# Mutating an antibody Fv against an AraC-type domain

The target is an AraC-type arabinose-binding/dimerisation domain-containing protein.

Target sequence: MWQGGASMTEAETPPGAAGAPVPRVLGNTESIVAGDSTAAGALWRLSEPGRQLDANLIRVPPGARIDTHTEPDLDVLLLVVAGDGTLATEADPQPLAPGSLVWLPHGSARGLIAGDGGLSYVTVHRRRPGMRIGSRPSTGT

Starting Fv, with heavy (HC) and light (LC) chains each numbered sequentially: VH: QVQLVQSGAEVKKPGASVKVSCKAFGYNFLRYALHWVRQAPGQGLEWVGWIAPASGDTRYAQKFQGRVTMTRDTSISTAYMELSRLRSDDTAVYYCARFPGGGYGNNRSYWGQGTMVTVSS VL: DIQMTQSPSSVSASVGDRVTIACQASQSIFFELNWYQQRPGKAPQLLIYKASSLASGVPSRFSGSGSGTDFTLTINSLQPEDFATYYCQQRLDPPYTFGGGTKLEIK

Predicted starting complex, target first:
């Protein structure tokens, strides 16, 4: 026997194939980077509802940098997709080029310095803990 | 094909100004910083400054601060360097250059052909 | 400003020789050093970037080494077309200063 209020539970999903997870191509980093080099900051963000990961495609334009900072909670994997630059650390700086895979453990101090061609990269990390079960579908970006 | 094409030679009197242009072909002009480098006859290379074409941000070597202005017109992919209050020791070939900044598969410099600026009375 | 000191100012060598050119920065520039070749009457061309990385199309007889303040360009098995002037440049902080140059003369 069902004991809840009827109409609250009857706000059910619409008819159709909603809810099945379907893999899909989200884009192409080469195309996104090539399409608008005047943009700085996030060129693309993973915005899928219910995602367990966050990912961003970031451009740092020539002459700009990400100041040294610490991320206390999240390990970050960073992949350089275009341009060049420098990873600043508490140790010696390290060069960045397309294809560089960078491990940014939580608690590490790091910054990024764009070279003459700017620096474009993807970051991936776990989504910060939070309870948003039943979140509205995200609007596309 | 990436190419930088500069304006022609200039002859100027002391106290005048000169404006050299550098038109970019074959790449996204807004993606790369563009540098200006000069070379006096028989001398070495001297960095003058750079411009970030997307933002218009500039940086100049201190010895040129107050006499040099770097600008761009993004609609025609062209950078400019203007040097004022010219004196005889400003006589040089002026180059625009795009240094390596694309990394993978894009690891060369590109230089304009140079613009001779002669300052004489 | 970071000063760049090149030595020697000139060198004579024969085809097939190994030549080294030194560049010293007035403070650490880590790996932020480029090497350029300039033939008479021509614009400079990049040889080496980030101290040791070969630019596209540059023959493997060229190599760069060093970090911090002391850097070396090496040409193995010198060829007639290597007759030129060579410049180092620091890329750490503006002004992006050049060394004074080294003129390589082939006997």
């Amino acid at each position: 026997m069902w004991q809840g209020g009827a109409s609250m539970t009857e706000a059910e999903t619409p008819p159709g194939a909603a809810g099945a997870p379907v893999p899909r191509v989200l884009g192409n980093t080469e195309s996104i980077v090539a399409g608008d080099s005047t943009a700085a900051g996030a060129l693309w963000r993973l915005s899928e509802p219910g995602r367990q990961l966050d990912a961003n495609l970031i451009r740092v334009p020539p002459g700009a940098r990400i100041d040294t900072h610490t991320e206390p909670d999240l390990d970050v994997l960073l992949l350089v997709v275009a341009g060049d630059g420098t990873l600043a650390t508490e140790a010696d700086p390290q060069p960045l080029a397309p294809g560089s895979l960078v491990w940014l453990p939580h608690g590490s101090a790091r910054g990024l310095i764009a070279g003459d061609g700017g620096l474009s990269y993807v970051t991936v990390h776990r989504r910060r803990p939070g309870m948003r079960i039943g979140s509205r579908p995200s609007t596309g970006t | 094909q990436v190419q930088l094409v500069q304006s022609g030679a200039e002859v100027k009197k002391p106290g005048a100004s000169v404006k050299v242009s550098c038109k970019a072909f074959g790449y996204n002009f807004l993606r790369y910083a563009l540098h200006w480098v000069r070379q006096a006859p028989g001398q070495g290379l001297e960095w003058v400054g750079w411009i970030a074409p997307a933002s218009g941000d500039t940086r100049y070597a201190q010895k040129f601060q107050g006499r040099v202005t770097m600008t761009r017109d993004t609609s025609i992919s062209t950078a400019y360097m203007e040097l004022s209050r010219l004196r005889s020791d400003d006589t040089a070939v002026y180059y625009c250059a795009r240094f390596p900044g694309g990394g993978y598969g894009n690891n060369r410099s590109y230089w304009g052909q140079g613009t001779m600026v002669t300052v004489s009375s | 400003d970071i000063q760049m000191t090149q030595s020697p100012s000139s060198v004579s060598a024969s085809v097939g020789d190994r030549v080294t050119i030194a560049c010293q920065a007035s403070q650490s520039i880590f790996f932020e050093l480029n090497w350029y070749q300039q033939r008479p009457g021509k614009a400079p061309q990049l040889l080496i970037y980030k101290a040791s990385s070969l630019a596209s199309g540059v023959p493997s007889r060229f190599s760069g080494s060093g970090s911090g303040t002391d850097f070396t360009l090496t040409i193995n098995s010198l060829q007639p077309e290597d007759f030129a002037t060579y410049y180092c440049q620091q890329r750490l902080d503006p002004p992006y200063t050049f060394g004074g140059g080294t003129k390589l003369e082939i006997k």

All structures and outcomes here are computed predictions rather than measurements, so real binding may differ.

## Variant 1: HC asparagine 28 to aspartate, leucine 30 to threonine, alanine 52 to glycine

As far as predicted binding goes, these mutations are detrimental. In the starting design, our incumbent, HC Asn28 hydrogen-bonds to target Ser37, while HC Leu30 and HC Ala52 only graze the surface. The variant cannot be placed reliably on the target, so its contacts offer no explanation.

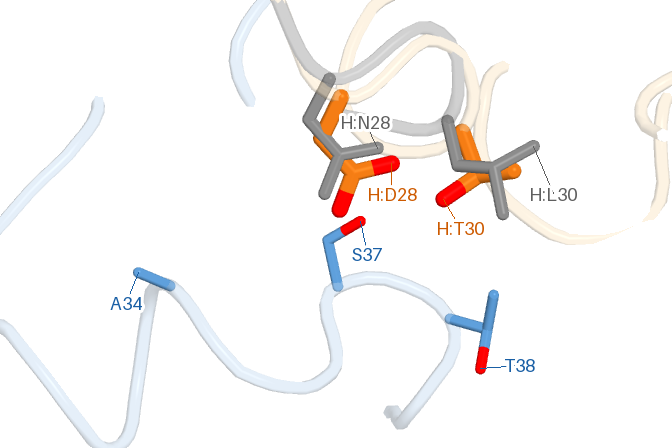
HC leucine 30 to threonine and asparagine 28 to aspartate, overlaid on the incumbent's pose, with old side chains gray, new ones orange and target Ala34, Ser37 and Thr38 blue. Here and below, any dashes link polar atoms that lie close in one sampled model; some don't hold up in repeat predictions, and the text doesn't count them.

## Variant 2: HC phenylalanine 99 to glutamate, glycine 102 to tyrosine; LC phenylalanine 30 to tyrosine

The model's output for this trio is impaired binding, with no dependable placement. HC Phe99 sits at the edge of target Asp116, so a glutamate there may be repelled. The new tyrosines could also contribute, including the one replacing LC Phe30 against target Pro93.

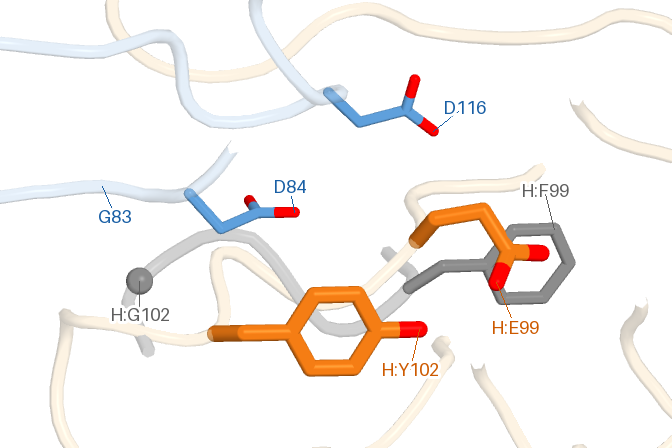
HC glycine 102 to tyrosine and phenylalanine 99 to glutamate, with target Gly83, Asp84 and Asp116.

## Variant 3: HC alanine 33 to glutamate, alanine 52 to leucine; LC glutamate 32 to leucine

With these mutations, the Fv is predicted to be a poorer binder than the incumbent. HC Ala33 lies against target Asp116, their backbones hydrogen-bonded, and LC Glu32 hydrogen-bonds to target Thr86. The new arrangement is uncertain, but HC Glu33 would plausibly bring two acids together, and LC Leu32 has no side-chain hydrogen bond to offer.

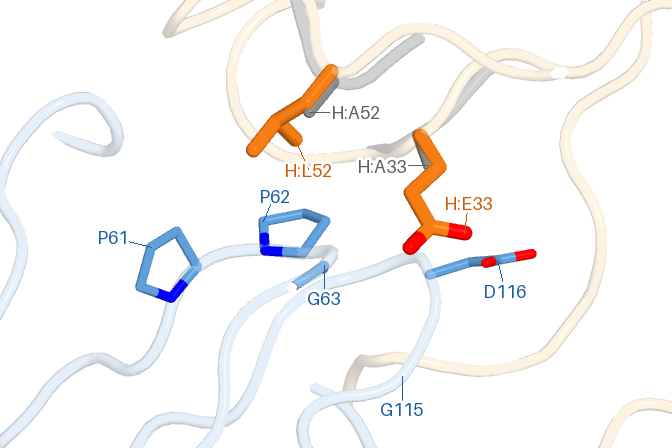
HC alanine 33 to glutamate and alanine 52 to leucine, overlaid on the incumbent's pose by target Pro62, Gly63 and Asp116.

## Variant 4: HC alanine 33 to arginine, alanine 52 to methionine

This form is expected to grip the target less tightly. Arginine near target Asp116 sounds attractive, yet no convincing complex emerges. Perhaps its charged tip cannot reach a partner, or methionine crowds target Pro62, which HC Ala52 only brushes.

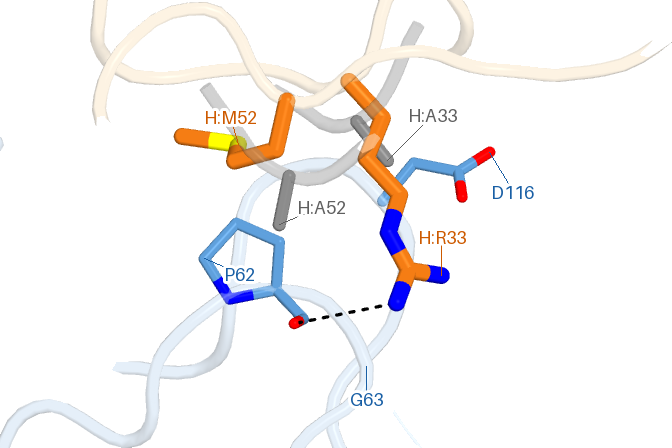
HC alanine 33 to arginine and alanine 52 to methionine, with target Pro62, Gly63 and Asp116.

## Variant 5: HC arginine 31 to leucine; LC phenylalanine 31 to isoleucine

After these mutations, the modelled binder holds on more loosely than the incumbent, and its position is unresolved. Removing HC Arg31 should relieve repulsion from target Arg59. However, LC Phe31 covers target Pro93, Gln94 and Pro95, and aromatic rings stack well on prolines, so losing that ring may outweigh any relief.

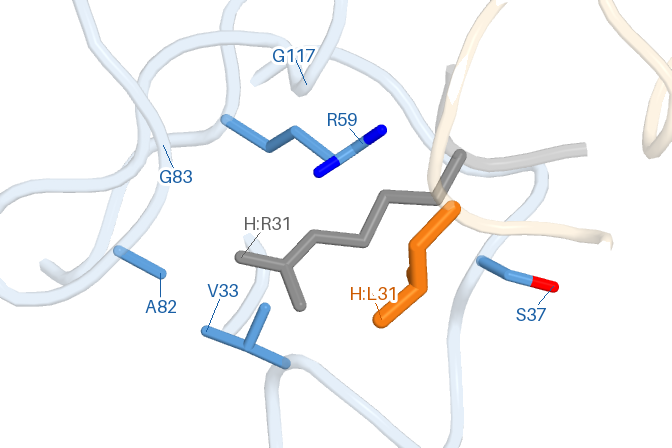
HC arginine 31 to leucine, with target Ser37, Arg59 and Gly117.

## Variant 6: HC alanine 33 to valine; LC arginine 91 to tyrosine

This variant's predicted affinity appears lower than the incumbent's. LC Arg91 forms a salt bridge with target Asp116 that neutral tyrosine cannot reproduce. That is a reasonable suspect, but without a trustworthy structure, an effect of valine's branching beside the same aspartate cannot be excluded.

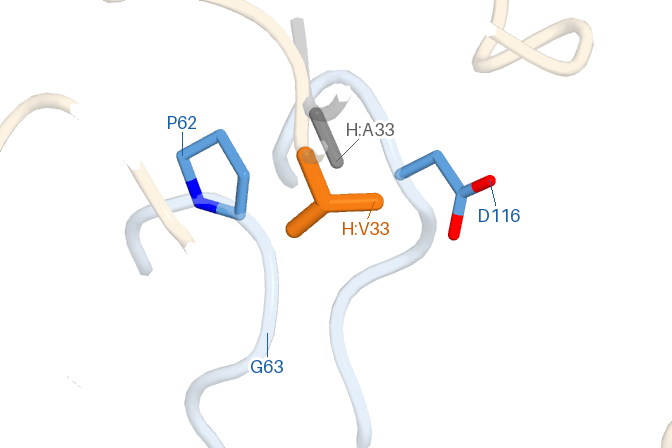
HC alanine 33 to valine, with target Pro62, Gly63 and Asp116.

## Variant 7: HC glycine 102 to proline; LC arginine 91 to lysine

For binding the target, this pair is computed to be detrimental, and it yields no clear binding mode. Lysine retains the charge that pairs with target Asp116. Proline may be the harsher change, restricting the backbone where HC Gly102 skims target Gly83, Asp84 and Pro98.

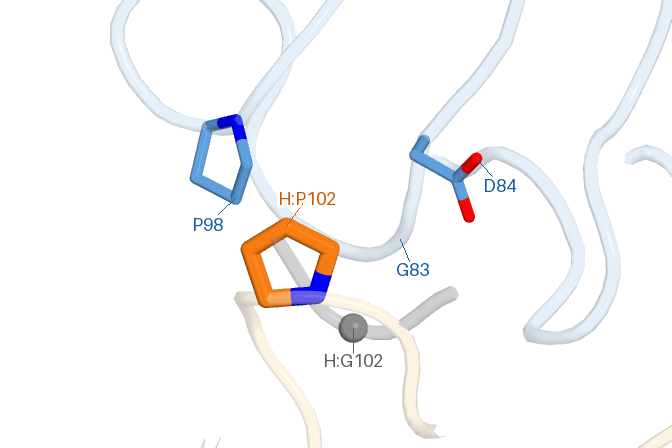
HC glycine 102 to proline, with target Gly83, Asp84 and Pro98.

## Variant 8: HC histidine 35 to arginine, glycine 101 to arginine; LC phenylalanine 31 to serine

For this set, the model reports impaired binding and no reliable complex. In the incumbent, HC His35 hydrogen-bonds to target Asp116, and HC Gly101 pairs backbones with target Asp84. Arginines may be too long for such close approaches, while serine gives up the ring lying on the target's prolines.

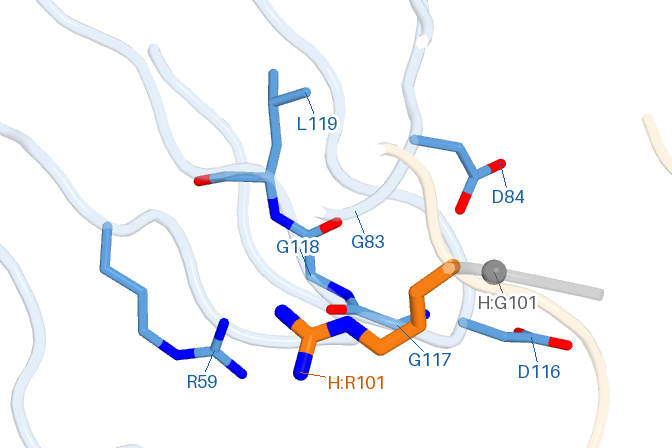
HC glycine 101 to arginine, overlaid on the incumbent's pose by target Arg59, Asp84 and Asp116.

## Variant 9: HC histidine 35 to lysine; LC phenylalanine 31 to methionine

These two mutations likely make a poorer binder than the incumbent, according to the prediction. Both trade a ring for a flexible chain, one at target Asp116 and the other along target Pro93 to Pro95. Shape may matter beyond charge or hydrophobicity, though the new contacts cannot be established.

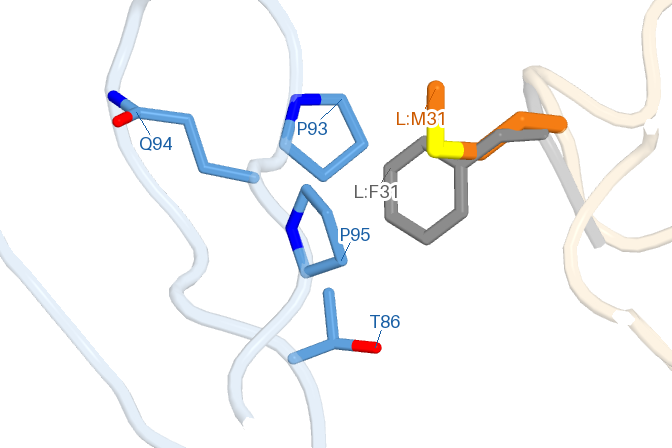
LC phenylalanine 31 to methionine, overlaid on the incumbent's pose by target Thr86, Pro93, Gln94 and Pro95.

## Variant 10: HC leucine 30 to serine, phenylalanine 99 to proline, tyrosine 104 to glutamate

This triple mutant grips less tightly in the model and finds no settled position. Of the original residues, only HC Tyr104 makes substantial contact, against target Pro98. Glutamate is probably a poor partner for that nonpolar ring, and HC Pro99 could reshape CDR-H3.

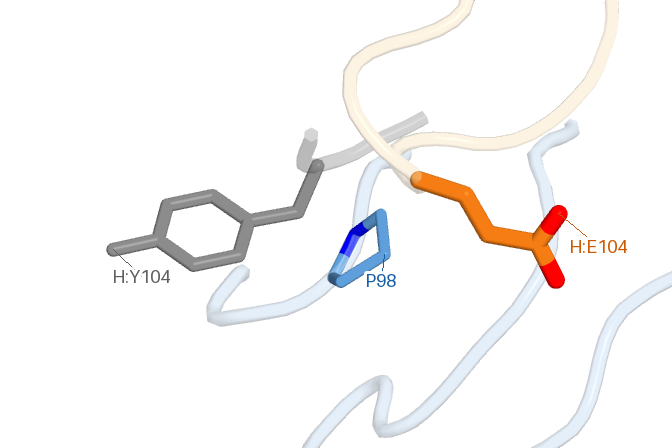
HC tyrosine 104 to glutamate, with target Pro98.

## Variant 11: HC glycine 102 to glutamine, tyrosine 104 to asparagine

After this pair, the binder is expected to hold on more loosely than the incumbent. The aromatic partner of target Pro98 is again removed, along with a flexible glycine near target Asp84. Either loss could matter, and the bound geometry is too doubtful to say which.

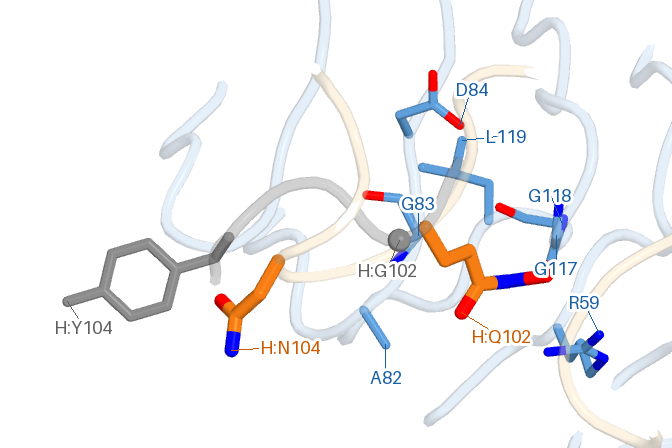
HC glycine 102 to glutamine and tyrosine 104 to asparagine, with target Gly83, Asp84 and Gly117.

## Variant 12: HC phenylalanine 99 to tyrosine, glycine 101 to leucine, glycine 103 to methionine

Computed affinity seems lower here than for the incumbent, still the starting design. HC Gly101 bonds to the backbone of target Asp84, and HC Gly103 lightly touches target Gly83 and Pro98. Bulky replacements may stop the loop lying so close, though there is no credible complex to confirm it.

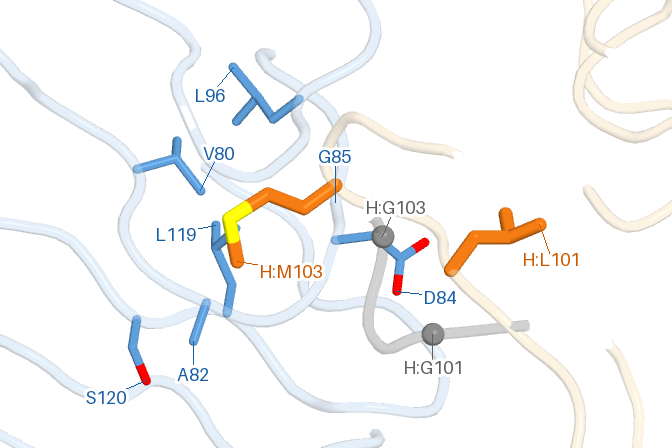
HC glycine 103 to methionine and glycine 101 to leucine, overlaid on the incumbent's pose by target Ala82, Asp84 and Leu119.

## Variant 13: HC alanine 33 to leucine; LC phenylalanine 30 to tryptophan

As far as predicted binding goes, this pair is strongly beneficial, and the variant becomes the incumbent. HC Leu33 keeps the backbone hydrogen bond and packing with target Asp116 while reaching target Pro62 and Gly63. LC Trp30 keeps target Pro93 and spreads its larger ring over target Thr86 and Ile113.

Elsewhere, target Thr86 gains packing from LC Phe31 and a hydrogen bond from LC Lys50, and the LC Leu92 backbone bonds to target Arg65. Both mutations seem to fill spare room with nonpolar surface while preserving the old residues' contacts, but neither can take the credit alone.

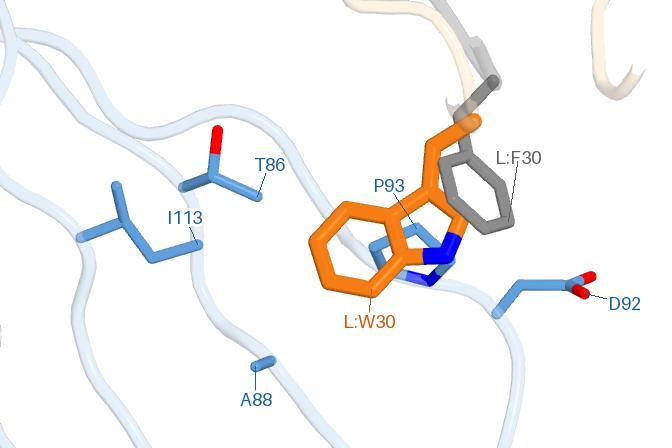
LC phenylalanine 30 to tryptophan, with target Thr86, Ala88, Pro93 and Ile113.

## Variant 14: HC proline 100 to valine, glycine 101 to alanine; LC arginine 91 to lysine

The model's output for these three is improved binding, so they join the incumbent. HC Gly101 has only glancing contacts by now, whereas alanine nestles against target Asp116. HC Val100 stays peripheral, like the proline, and LC Lys91 preserves the salt bridge.

The HC Gly102 backbone gains a hydrogen bond to target Asp84, and HC Tyr104 gains one to the backbone of target Gly117, although HC His35 loses its packing against target Asp116. CDR-H3 may simply be better seated. Lysine's presence here also points suspicion in variant 7 toward the proline, although the backgrounds differ.

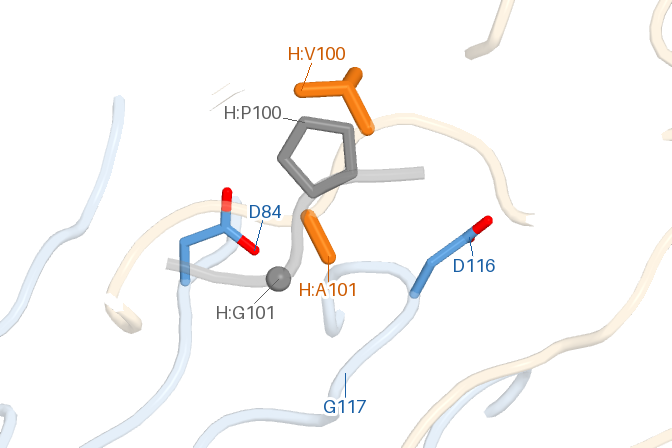
HC glycine 101 to alanine and proline 100 to valine, with target Asp84, Asp116 and Gly117.

## Variant 15: HC asparagine 28 to phenylalanine, tyrosine 32 to tryptophan, glycine 102 to lysine

With these mutations in place, the prediction is a poorer binder than the incumbent. HC Phe28 rests on target Ser37 and Thr38, where asparagine hardly made contact, and HC Trp32 retains target Gly117. HC Lys102 hydrogen-bonds through its backbone to target Asp84 and adds packing there and at target Ala97. These contacts do not explain the loss: touching more of the target is no guarantee of improvement.

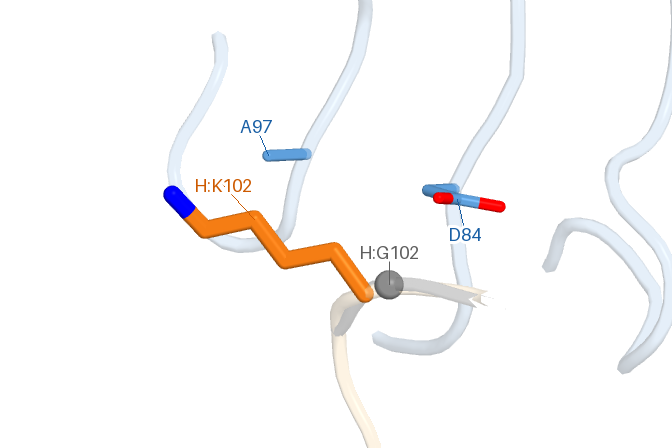
HC glycine 102 to lysine, with target Asp84 and Ala97.

## Variant 16: LC serine 52 to threonine, lysine 91 to arginine, aspartate 93 to glycine

This form is modelled to grip less tightly than the incumbent. LC position 52 makes no lasting contact either way, and LC Arg91 still pairs with target Asp116. Target Arg65, however, loses both its salt bridge to LC Asp93 and its hydrogen bond to the LC Leu92 backbone. That is the likeliest cause, though it is not isolated.

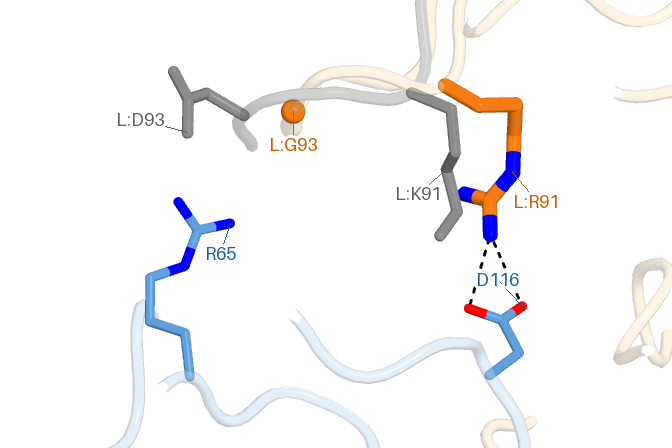
LC lysine 91 to arginine and aspartate 93 to glycine, with target Arg65 and Asp116.

## Variant 17: HC tyrosine 32 to threonine, alanine 101 to glycine; LC lysine 91 to serine

This variant's predicted affinity appears far lower than the incumbent's. Target Asp116 loses both the LC Lys91 salt bridge and the HC Ala101 packing, plausibly leaving its charge poorly compensated despite renewed packing from HC His35.

HC Thr32 still meets target Gly117, but HC Tyr104 loses its hydrogen bond there and its contact with target Gly83. HC Leu33 leaves target Gly63, and HC Arg31 approaches the like-charged target Arg59. All three mutations may share the blame.

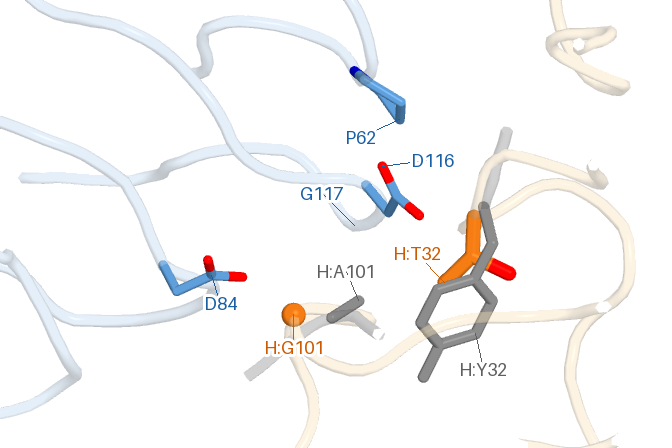
HC tyrosine 32 to threonine and alanine 101 to glycine, with target Asp84, Asp116 and Gly117.

## The resulting design

Variant 14 is the best overall, with a confidently modelled interface and predicted binding far better than the start's. It carries HC Leu33, Val100 and Ala101, plus LC Trp30 and Lys91.

Final sequence: VH: QVQLVQSGAEVKKPGASVKVSCKAFGYNFLRYLLHWVRQAPGQGLEWVGWIAPASGDTRYAQKFQGRVTMTRDTSISTAYMELSRLRSDDTAVYYCARFVAGGYGNNRSYWGQGTMVTVSS VL: DIQMTQSPSSVSASVGDRVTIACQASQSIWFELNWYQQRPGKAPQLLIYKASSLASGVPSRFSGSGSGTDFTLTINSLQPEDFATYYCQQKLDPPYTFGGGTKLEIK

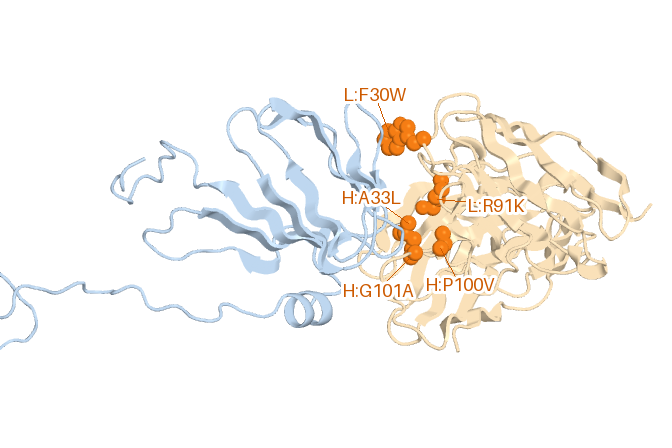
The final complex, with the target pale blue, the binder pale orange and side chains that differ from the start as orange spheres.

## What this target wants from a binder

The predictions favor surrounding target Asp116 with a positive charge at LC 91, a hydrogen bond from HC His35, and nonpolar packing from leucine at HC 33 and alanine at HC 101. They also favor an acid at LC 93 to pair with target Arg65.

The preferred design lays aromatic rings, LC Trp30 and Phe31, across target Thr86 and the Pro93 to Pro95 stretch, with LC Glu32 and Lys50 hydrogen-bonding to that threonine. HC Tyr32 and Tyr104 cover target Gly117, and HC Gly102 offers its backbone to target Asp84.

Because every mutation comes with others, the cautions are inferences. The predictions argue against charged residues at HC 33, bulky replacements at HC 101 to 103, removing the rings at LC 31 or HC 104, and breaking either salt bridge.